Interviewer: The target is the CRISPR-associated endoribonuclease Cas2 from the Bathymodiolus thermophilus thioautotrophic gill symbiont, possibly only one domain of it. Cas2 proteins are best known for working with Cas1 to add new spacers to CRISPR arrays.
Target sequence: MKYYVFCFDIADNKVRYRVSRILLDYGDRVQGSVFELALKSHHDIAKILEKINKIINPMTDDVRYYYLSGESLRRSKNLQGERVKQTPAIIIV
The binder is an antibody Fv, heavy chain VH and light chain VL.
Starting design: VH: QVQLQESGPGLVQPSQSLSITCTVSGFSLDESSVHWVRQSPGKGLEWLGVIAANVGENYNAAFISRLSISKDNSKSQVFFKMNSLQTNDTAIYFCVRDSSEDYIFDYWGQGTLVTVSA VL: DVLMTQTPLSLPVSLGDQASISCRSSQTLLLFDDVTLLEWYLQKPGQSPKLLIYKASNRFSGVPDRFSGSGSGTDFTLKISRVEAADLGVYYCFQSLHSPRTFGGGTKLEIK

In silico complex, binder last:
């Protein structure tokens, strides 16, 4: 699995809703406009971006994503010191 | 006219695998996500997972170790496979369309009953 | 998992009565602003569920205006202003913000 953080600033409420619903098929909303996604491959990101790009207004909207490699994911934590984006299949015994 | 129809085995023995085919018409699997939901006597409705319109699947964590969802866009078919069935997996299994405009469950298949019995 | 708690479990009514069904979620269903990912479905005997309300308060196409949804955050209500025979069945609330997506346990609307 490849882990990504998506962040956006989208002006129109309908566009923001549609982008949010697209991202919710692949992961969780963790803050207002911040989503943590798990994708099978980097090619999956390109298709998601293509869909988002068709509906945003580039004059008012900004969508960014950050890839979290294995080490970055392991070192990424919330305020309580818990790791971000945990998968049940990787839970250590 | 949007339609979804499940086709499954009806009866499955414990520890066996379940395969269900959802045949869709009136929409493209490239444009709408398809979800799987089951309904058991006493547990009610459970969401099992989704195969997205574009790429990828997402599963209910309780099922991720034994469930896989795939599709064939050219045949307008979605495939549900669940391994290691037990008697508490007895349920009606539905395939459900997620609308492309509002992202809601607007069309449901009629459901297929799967009974897990020795 | 987000727990969706419906009350009552059974709601006996006479035709023409008002009915009110509650759904509470263990976490907020607010996506942003006033967008809440809470839906209501009706399942009649022997049928698949049918959508009534989405985004907590929006009626789906073809749903009569005697159905209304309200609430925000974690506390939601479905109201039926004048119950008809066609309204009898089991009502489910559903959240689609958190993975896994989860349904309530159901409320059976039935004749006294």
């Amino acid at each position: 699995m490849k882990y990504y953080v998506f962040c956006f600033d989208i002006a129109d409420n309908k566009v923001r809703y549609r982008v949010s619903r697209i991202l919710l098929d692949y992961g969780d909303r963790v803050q207002g406009s911040v989503f943590e996604l798990a994708l099978k491959s980097h090619h999956d990101i390109a298709k998601i971006l293509e869909k988002i790009n068709k509906i945003i207004n580039p004059m008012t909207d900004d969508v960014r994503y950050y890839y979290l490699s294995g080490e970055s994911l392991r070192r990424s934590k919330n305020l309580q010191g818990e790791r971000v984006k945990q998968t049940p299949a990787i839970i250590i015994v | 006219q949007v339609q979804l129809q499940e086709s499954g085995p009806g009866l499955v023995q414990p520890s066996q695998s379940l395969s269900i085919t959802c045949t869709v018409s009136g929409f493209s699997l490239d444009e709408s996500s398809v979800h799987w939901v089951r309904q058991s006597p006493g547990k009610g409705l459970e969401w099992l997972g989704v195969i997205a319109a574009n790429v990828g699947e997402n599963y209910n964590a309780a099922f991720i170790s034994r469930l896989s969802i795939s599709k064939d866009n050219s045949k307008s078919q979605v495939f549900f496979k669940m391994n290691s069935l037990q008697t508490n997996d007895t349920a009606i299994y539905f395939c459900v369309r997620d609308s492309s405009e509002d992202y809601i469950f607007d069309y449901w298949g009629q459901g297929t009953l799967v009974t897990v019995s020795a | 998992d987000v727990l969706m708690t419906q009350t009552p479990l059974s709601l006996p009514v006479s035709l023409g009565d008002q009915a009110s069904i509650s759904c509470r979620s263990s976490q907020t269903l607010l996506l942003f602003d006033d967008v809440t990912l809470l839906e209501w479905y009706l399942q009649k005997p022997g049928q698949s569920p049918k959508l009534l309300i989405y985004k907590a308060s929006n009626r789906f196409s073809g749903v009569p205006d005697r159905f209304s949804g309200s609430g925000s955050g974690t506390d939601f209500t479905l109201k039926i202003s004048r119950v008809e025979a066609a309204d009898l069945g089991v009502y489910y609330c559903f959240q689609s913000l958190h993975s896994p997506r989860t349904f309530g346990g159901g409320t059976k609307l039935e004749i006294k």
What does the site look like?

Designer: It is mostly helix, with a short strand and some loop beside it. Positive residues (R16, R18, R21, K47, K51) sit among negative ones (D25, D28, D44), with Y17, I22, L24, Y26 and I48 offering aromatic or greasy surface. H: and L: mark the binder's chains; residues without a prefix are the target's. Numbering simply runs along each chain. Every structure and every binding outcome we discuss is computed, and none is measured.

Interviewer: The first mutant carries H:N58→R, in CDR-H2. What's the binding verdict on that change?

Designer: H:N58 makes only slight contact with L24, D25 and G27. The predicted verdict is favorable: stronger binding, so this mutant becomes the current lead. H:R58's side chain hydrogen-bonds to the backbone of L24 and G27, lies against Y26 and G27, and forms a salt bridge with D28. The longer side chain's fuller contact is the probable reason, though which part matters isn't shown.

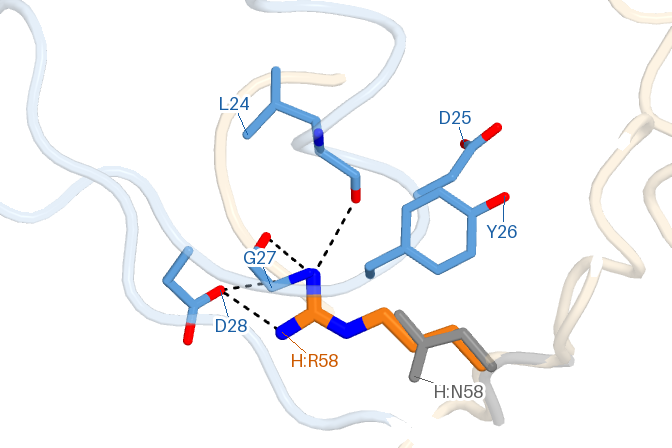
H:N58→R with the old side chain in gray, the new one in orange, and target residues L24, D25, Y26, G27 and D28 in blue. Throughout, dashed lines are the polar contacts of just the one model drawn; the discussion ignores those that don't recur across predictions.

Interviewer: Next is H:Y103→K, in CDR-H3. Does it reduce the binder's affinity for the target?

Designer: H:Y103 rests against R18, R21 and I22, and its backbone hydrogen-bonds to R21. Yes, predicted affinity decreases, and the current lead stays. H:K103 keeps the backbone bond and touches R21, and it gains a salt bridge with D25, but it loses R18 and I22. Probably the lost aromatic ring costs more than the new charge pair returns.

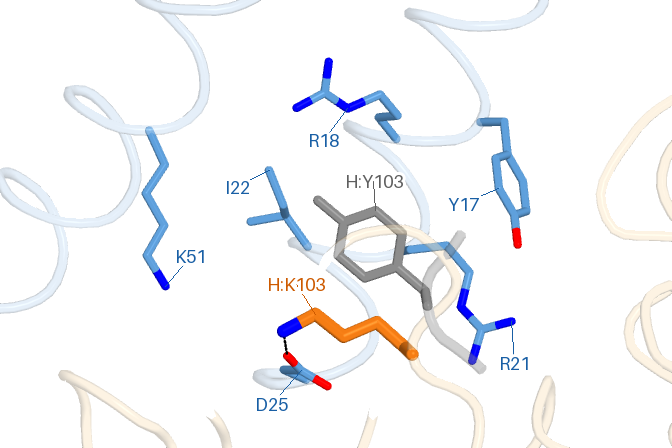
H:Y103→K beside target residues Y17, R18, R21, I22, D25 and K51.

Interviewer: What verdict would you give L:R101→Q, in CDR-L3, for binding the target?

Designer: L:R101 forms a salt bridge with D25, despite sitting near the equally positive R21. Unfavorable; binding is predicted to go down, and the lead is unchanged. L:Q101 settles on nothing in the target, and H:S33 also loses its hydrogen bond to D25. The likely reason is that Q has no charge to pair with D25.

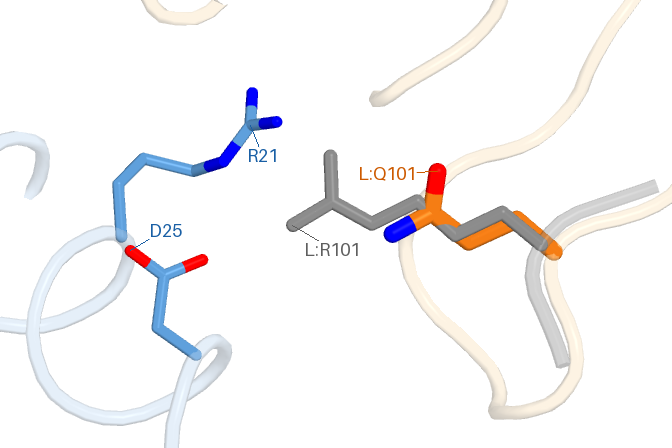
L:R101→Q beside target residues R21 and D25.

Interviewer: Now L:L31→F, in CDR-L1. What's the binding verdict?

Designer: L:L31 nestles against S20 and R29, and its backbone hydrogen-bonds to R29. The verdict is unfavorable: much weaker binding is predicted, so the current lead stays. The model can't place L:F31 reliably, so there are no new contacts to read. The bulkier aromatic ring may simply fit poorly here.

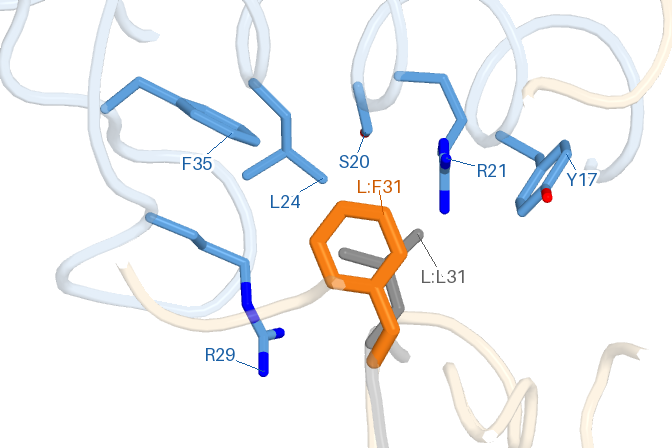
L:L31→F beside target residues Y17, S20, R21, L24, R29 and F35.

Interviewer: This mutant has two changes, H:N54→I in CDR-H2 and H:S99→N in CDR-H3. Do they reduce affinity?

Designer: H:N54 hydrogen-bonds to Y26, while H:S99 has no lasting contact with the target. No, affinity is predicted to increase by a large margin, and this mutant is the new current lead. H:I54 lies against I22, K47, I48 and K51; H:N99 still touches nothing lasting. A greasy side chain plausibly suits I22 and I48, but the changes came together, so neither can claim the gain outright.

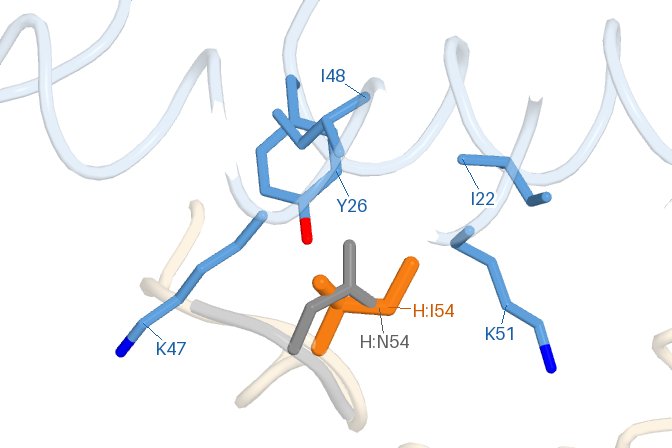
H:N54→I beside target residues I22, Y26, K47, I48 and K51.

Interviewer: What verdict would you give the pair H:Y103→Q and L:F32→R, the second in CDR-L1?

Designer: H:Y103 covers R18 and R21, with its backbone bonded to R21. L:F32 sits against R16 and Y17. Unfavorable; predicted binding goes down sharply, and the lead holds. H:Q103 keeps the R21 contacts but loses R18. L:R32 touches R16 and G32 and hydrogen-bonds to S33, but leaves Y17. Its positive charge beside positive R16 probably hurts, though the pair doesn't show how the loss divides.

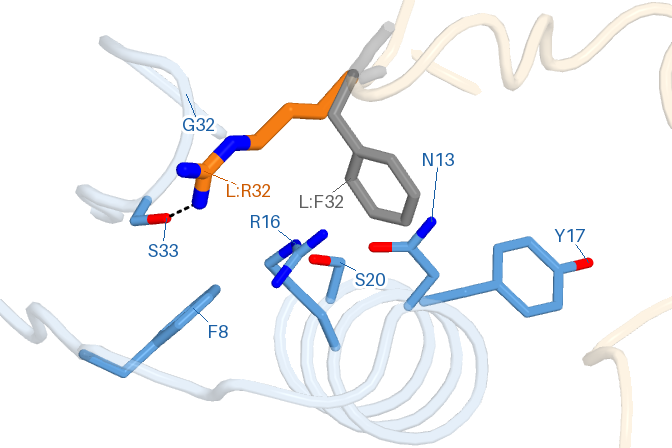
L:F32→R beside target residues F8, N13, R16, Y17, S20, G32 and S33.

Interviewer: Next, L:L31→F returns on the current lead, joined by L:K55→M in CDR-L2. What's the binding verdict?

Designer: L:L31 now contacts Y17 and S20, and its backbone still bonds to R29; L:K55 lies on Y17. The verdict is unfavorable, with much weaker binding predicted, so the lead stays. Neither new side chain can be placed reliably. The bulk of L:F31 is a likely culprit, since that change alone also did badly, but the part played by L:M55 is unknown.

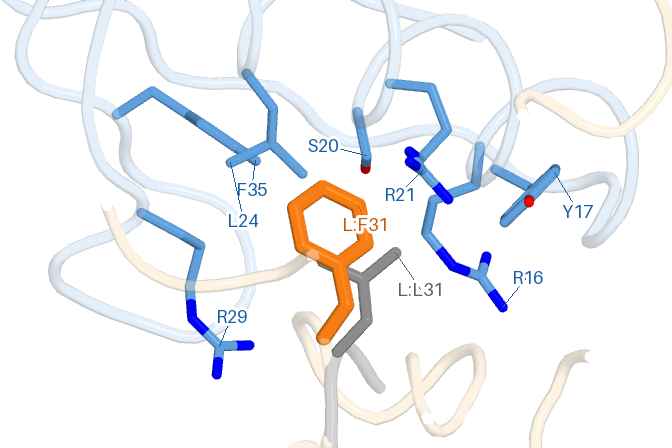
L:L31→F, laid onto the earlier design's pose, beside target residues R16, Y17, S20, R21, L24, R29 and F35.

Interviewer: H:Y103→K is back too, alone on the current lead. Does it reduce affinity here?

Designer: H:Y103 contacts R18 and R21 and keeps its backbone bond to R21. Yes, affinity is predicted to decrease, this time by a lot, and the lead is kept. H:K103 again pairs with D25 and holds R21 but loses R18. Nearby, H:A52 loses D25 and L:L31 loses Y17. The missing aromatic ring remains the likeliest reason.

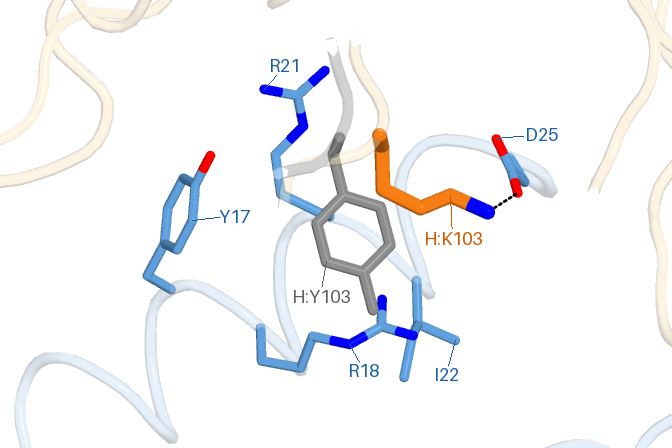
H:Y103→K on the later lead, beside target residues Y17, R18, R21, I22 and D25.

Interviewer: What verdict would you give H:Y103→P together with L:L31→F?

Designer: H:Y103 has the same R18 and R21 contacts and backbone bond; L:L31 has Y17, S20 and its backbone bond to R29. Unfavorable; predicted binding drops sharply, and the lead stands. H:P103 touches only R21 and loses the backbone bond. L:F31 keeps its own and spreads over Y17, S20, L24, R29 and F35. Losing the aromatic ring at H:103 may contribute, but the broad contact of L:F31 doesn't explain the poor result.

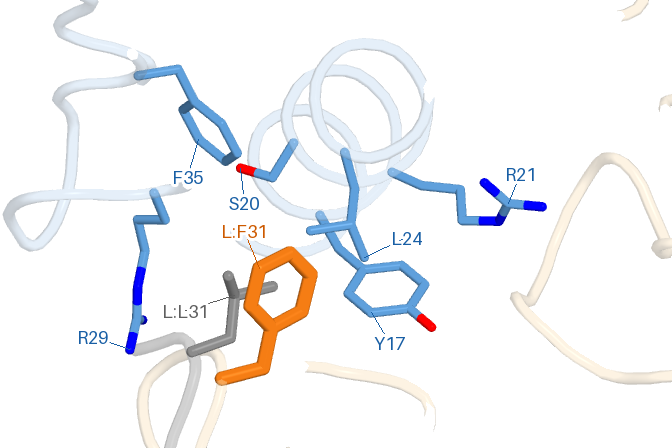
L:L31→F beside target residues Y17, S20, R21, L24, R29 and F35.

Interviewer: H:E57→D, in CDR-H2, keeps the charge. What's the binding verdict?

Designer: H:E57 forms a salt bridge with K40. The verdict is unfavorable: weaker binding is predicted, and the current lead remains. H:D57 still pairs with K40, while H:A52 loses its contact with D25. D is shorter than E, so it may hold K40 less well, though the contacts don't show that directly.

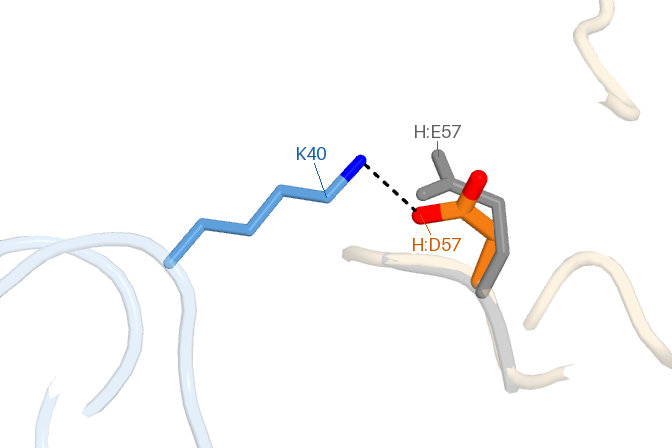
H:E57→D beside target residue K40.

Interviewer: Now H:A52→I, also in CDR-H2. Does this change reduce affinity?

Designer: H:A52 rests against D25 and Y26. No, affinity is predicted to increase, and this mutant becomes the current lead. H:I52 touches the same two residues, while H:S33 loses its hydrogen bond to D25. The larger greasy side chain probably covers Y26 better.

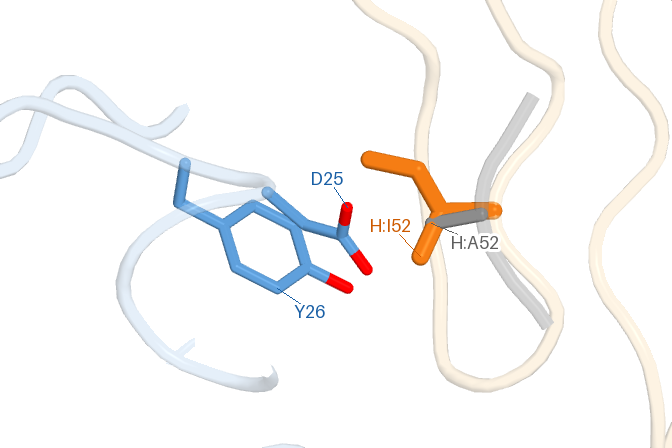
H:A52→I beside target residues D25 and Y26.

Interviewer: What verdict would you give L:L31→D with L:L37→F, both in CDR-L1?

Designer: L:L31 contacts Y17, S20 and R29, with its backbone bonded to R29; L:L37 lies against R21. Unfavorable; binding is predicted to go down, so the lead stays. L:D31 forms a salt bridge with R29 but gives up its other contacts. L:F37 reaches Y17, R21 and L24. H:R58 also shifts, losing its bonds to L24 and G27. A charged D is probably a poor substitute for greasy contact with Y17, but the two changes aren't separated.

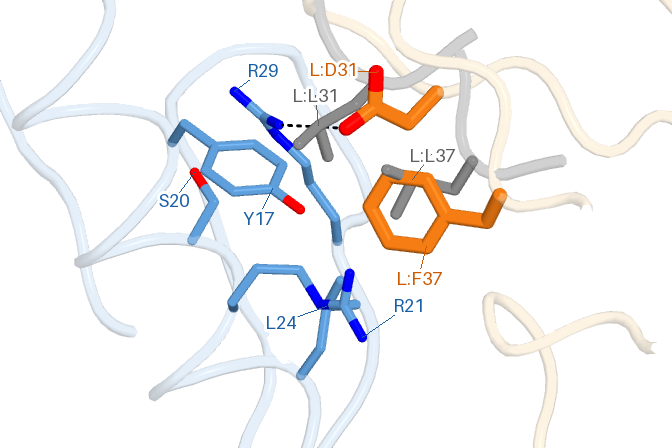
L:L31→D and L:L37→F beside target residues Y17, S20, R21, L24 and R29.

Interviewer: H:Y103→P now comes alone. What's the binding verdict?

Designer: H:Y103 still has R18, R21 and the backbone bond to R21. The verdict is unfavorable, with weaker binding predicted; the lead is unchanged. H:P103 touches Y17 and R21 but loses R18 and the backbone bond, and H:R58 loses its salt bridge with D28. The small, non-aromatic ring probably can't replace Y.

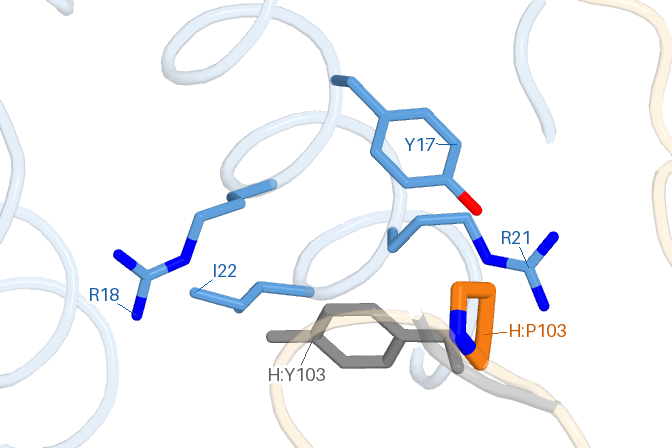
H:Y103→P beside target residues Y17, R18, R21 and I22.

Interviewer: Does H:Y59→L, in CDR-H2, reduce affinity?

Designer: H:Y59 has no lasting contact with the target. No, predicted affinity seems steady, so the current lead stays. H:L59 has none either, which fits the flat result.

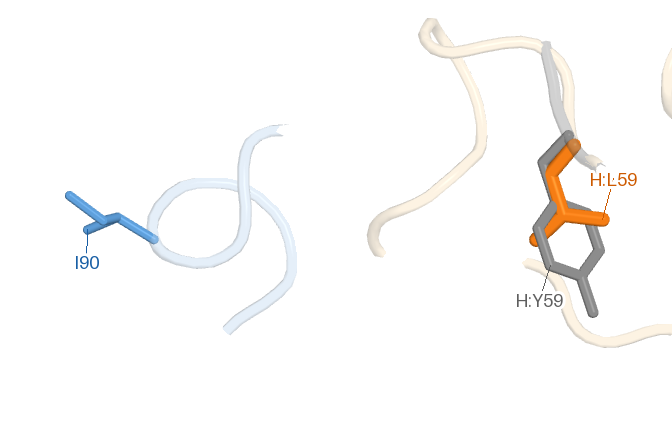
H:Y59→L beside target residue I90.

Interviewer: What verdict would you give L:K55→V?

Designer: L:K55 lies against Y17. Neutral; predicted binding is flat, and the lead stays. L:V55 still covers Y17, although L:L31 loses its contact there. Y17 apparently accepts a greasy neighbor as readily as a charged one.

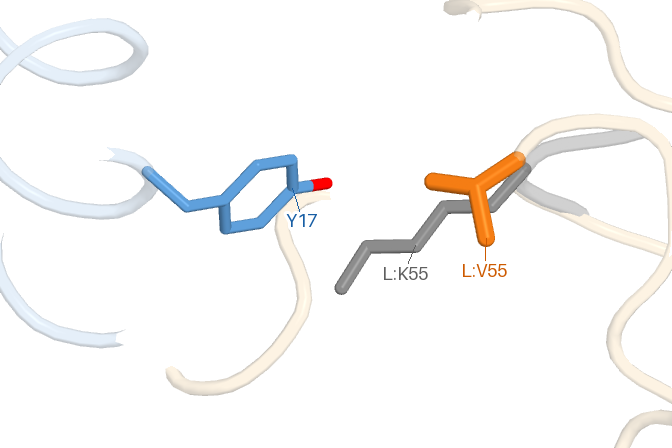
L:K55→V beside target residue Y17.

Interviewer: And L:K55→R, at the same position. What's the binding verdict?

Designer: L:K55 has that same contact with Y17. The verdict is indifferent: no real change is predicted, and the lead is kept. L:R55 also sits against Y17. Charge and contact are both preserved, which probably explains it.

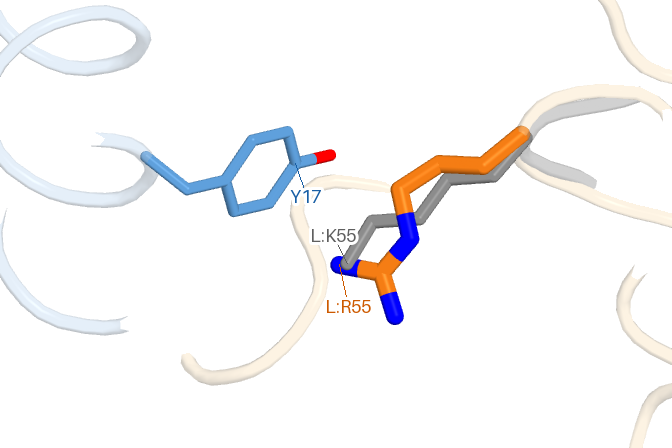
L:K55→R beside target residue Y17.

Interviewer: H:R58→T revisits an earlier change. Does it reduce affinity?

Designer: H:R58 hydrogen-bonds to the backbone of L24 and G27, touches G27 and pairs with D28. No, predicted affinity seems steady, and the current lead stays. H:T58 keeps only a side-chain hydrogen bond to the backbone of D25. The contacts don't explain why so much can go at so little cost.

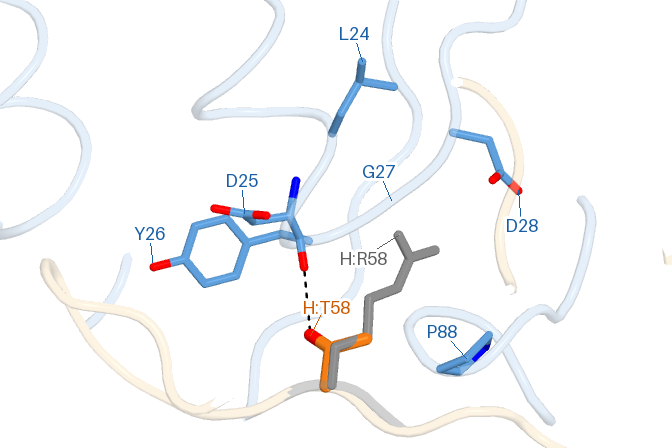
H:R58→T beside target residues L24, D25, Y26, G27, D28 and P88.

Interviewer: So which design is best overall?

Designer: The H:A52→I mutant, which also carries H:N58→R, H:N54→I and H:S99→N. It is predicted to bind far better than the start.
Final design: VH: QVQLQESGPGLVQPSQSLSITCTVSGFSLDESSVHWVRQSPGKGLEWLGVIIAIVGERYNAAFISRLSISKDNSKSQVFFKMNSLQTNDTAIYFCVRDNSEDYIFDYWGQGTLVTVSA VL: DVLMTQTPLSLPVSLGDQASISCRSSQTLLLFDDVTLLEWYLQKPGQSPKLLIYKASNRFSGVPDRFSGSGSGTDFTLKISRVEAADLGVYYCFQSLHSPRTFGGGTKLEIK

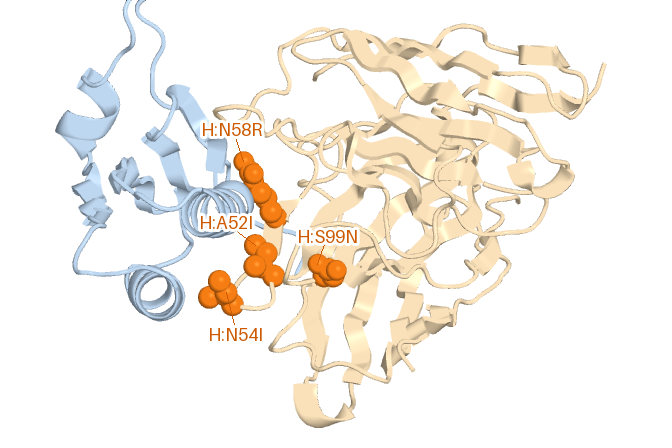
The whole final complex, with the target in pale blue, the binder in pale orange, and side chains that differ from the start as orange spheres.

Interviewer: What does this target want from a binder?

Designer: The predictions favor greasy side chains in CDR-H2: I at H:52 against Y26, and I at H:54 against I22 and I48, though that second gain arrived alongside H:S99→N. They favor keeping Y at H:103, over R18 and R21; K and P both do worse there alone, and Q fails in a pair. At L:31 they favor L. F does much worse even alone, while D is tested only with a partner. Charge matters at L:101, where R pairs with D25 and neutral Q loses out, and at H:57, where E is preferred to D opposite K40.

Other positions are looser. L:55 accepts K, R or V against Y17, and H:59 accepts Y or L. At H:58, R beats the original N, yet T does about as well as R in the later lead, so the salt bridge with D28 looks dispensable. The things to avoid are extra bulk at L:31, loss of the aromatic ring at H:103 and, more tentatively, a positive charge at L:32 beside R16. A new salt bridge doesn't guarantee a gain: H:K103 finds D25 and is still predicted to bind worse.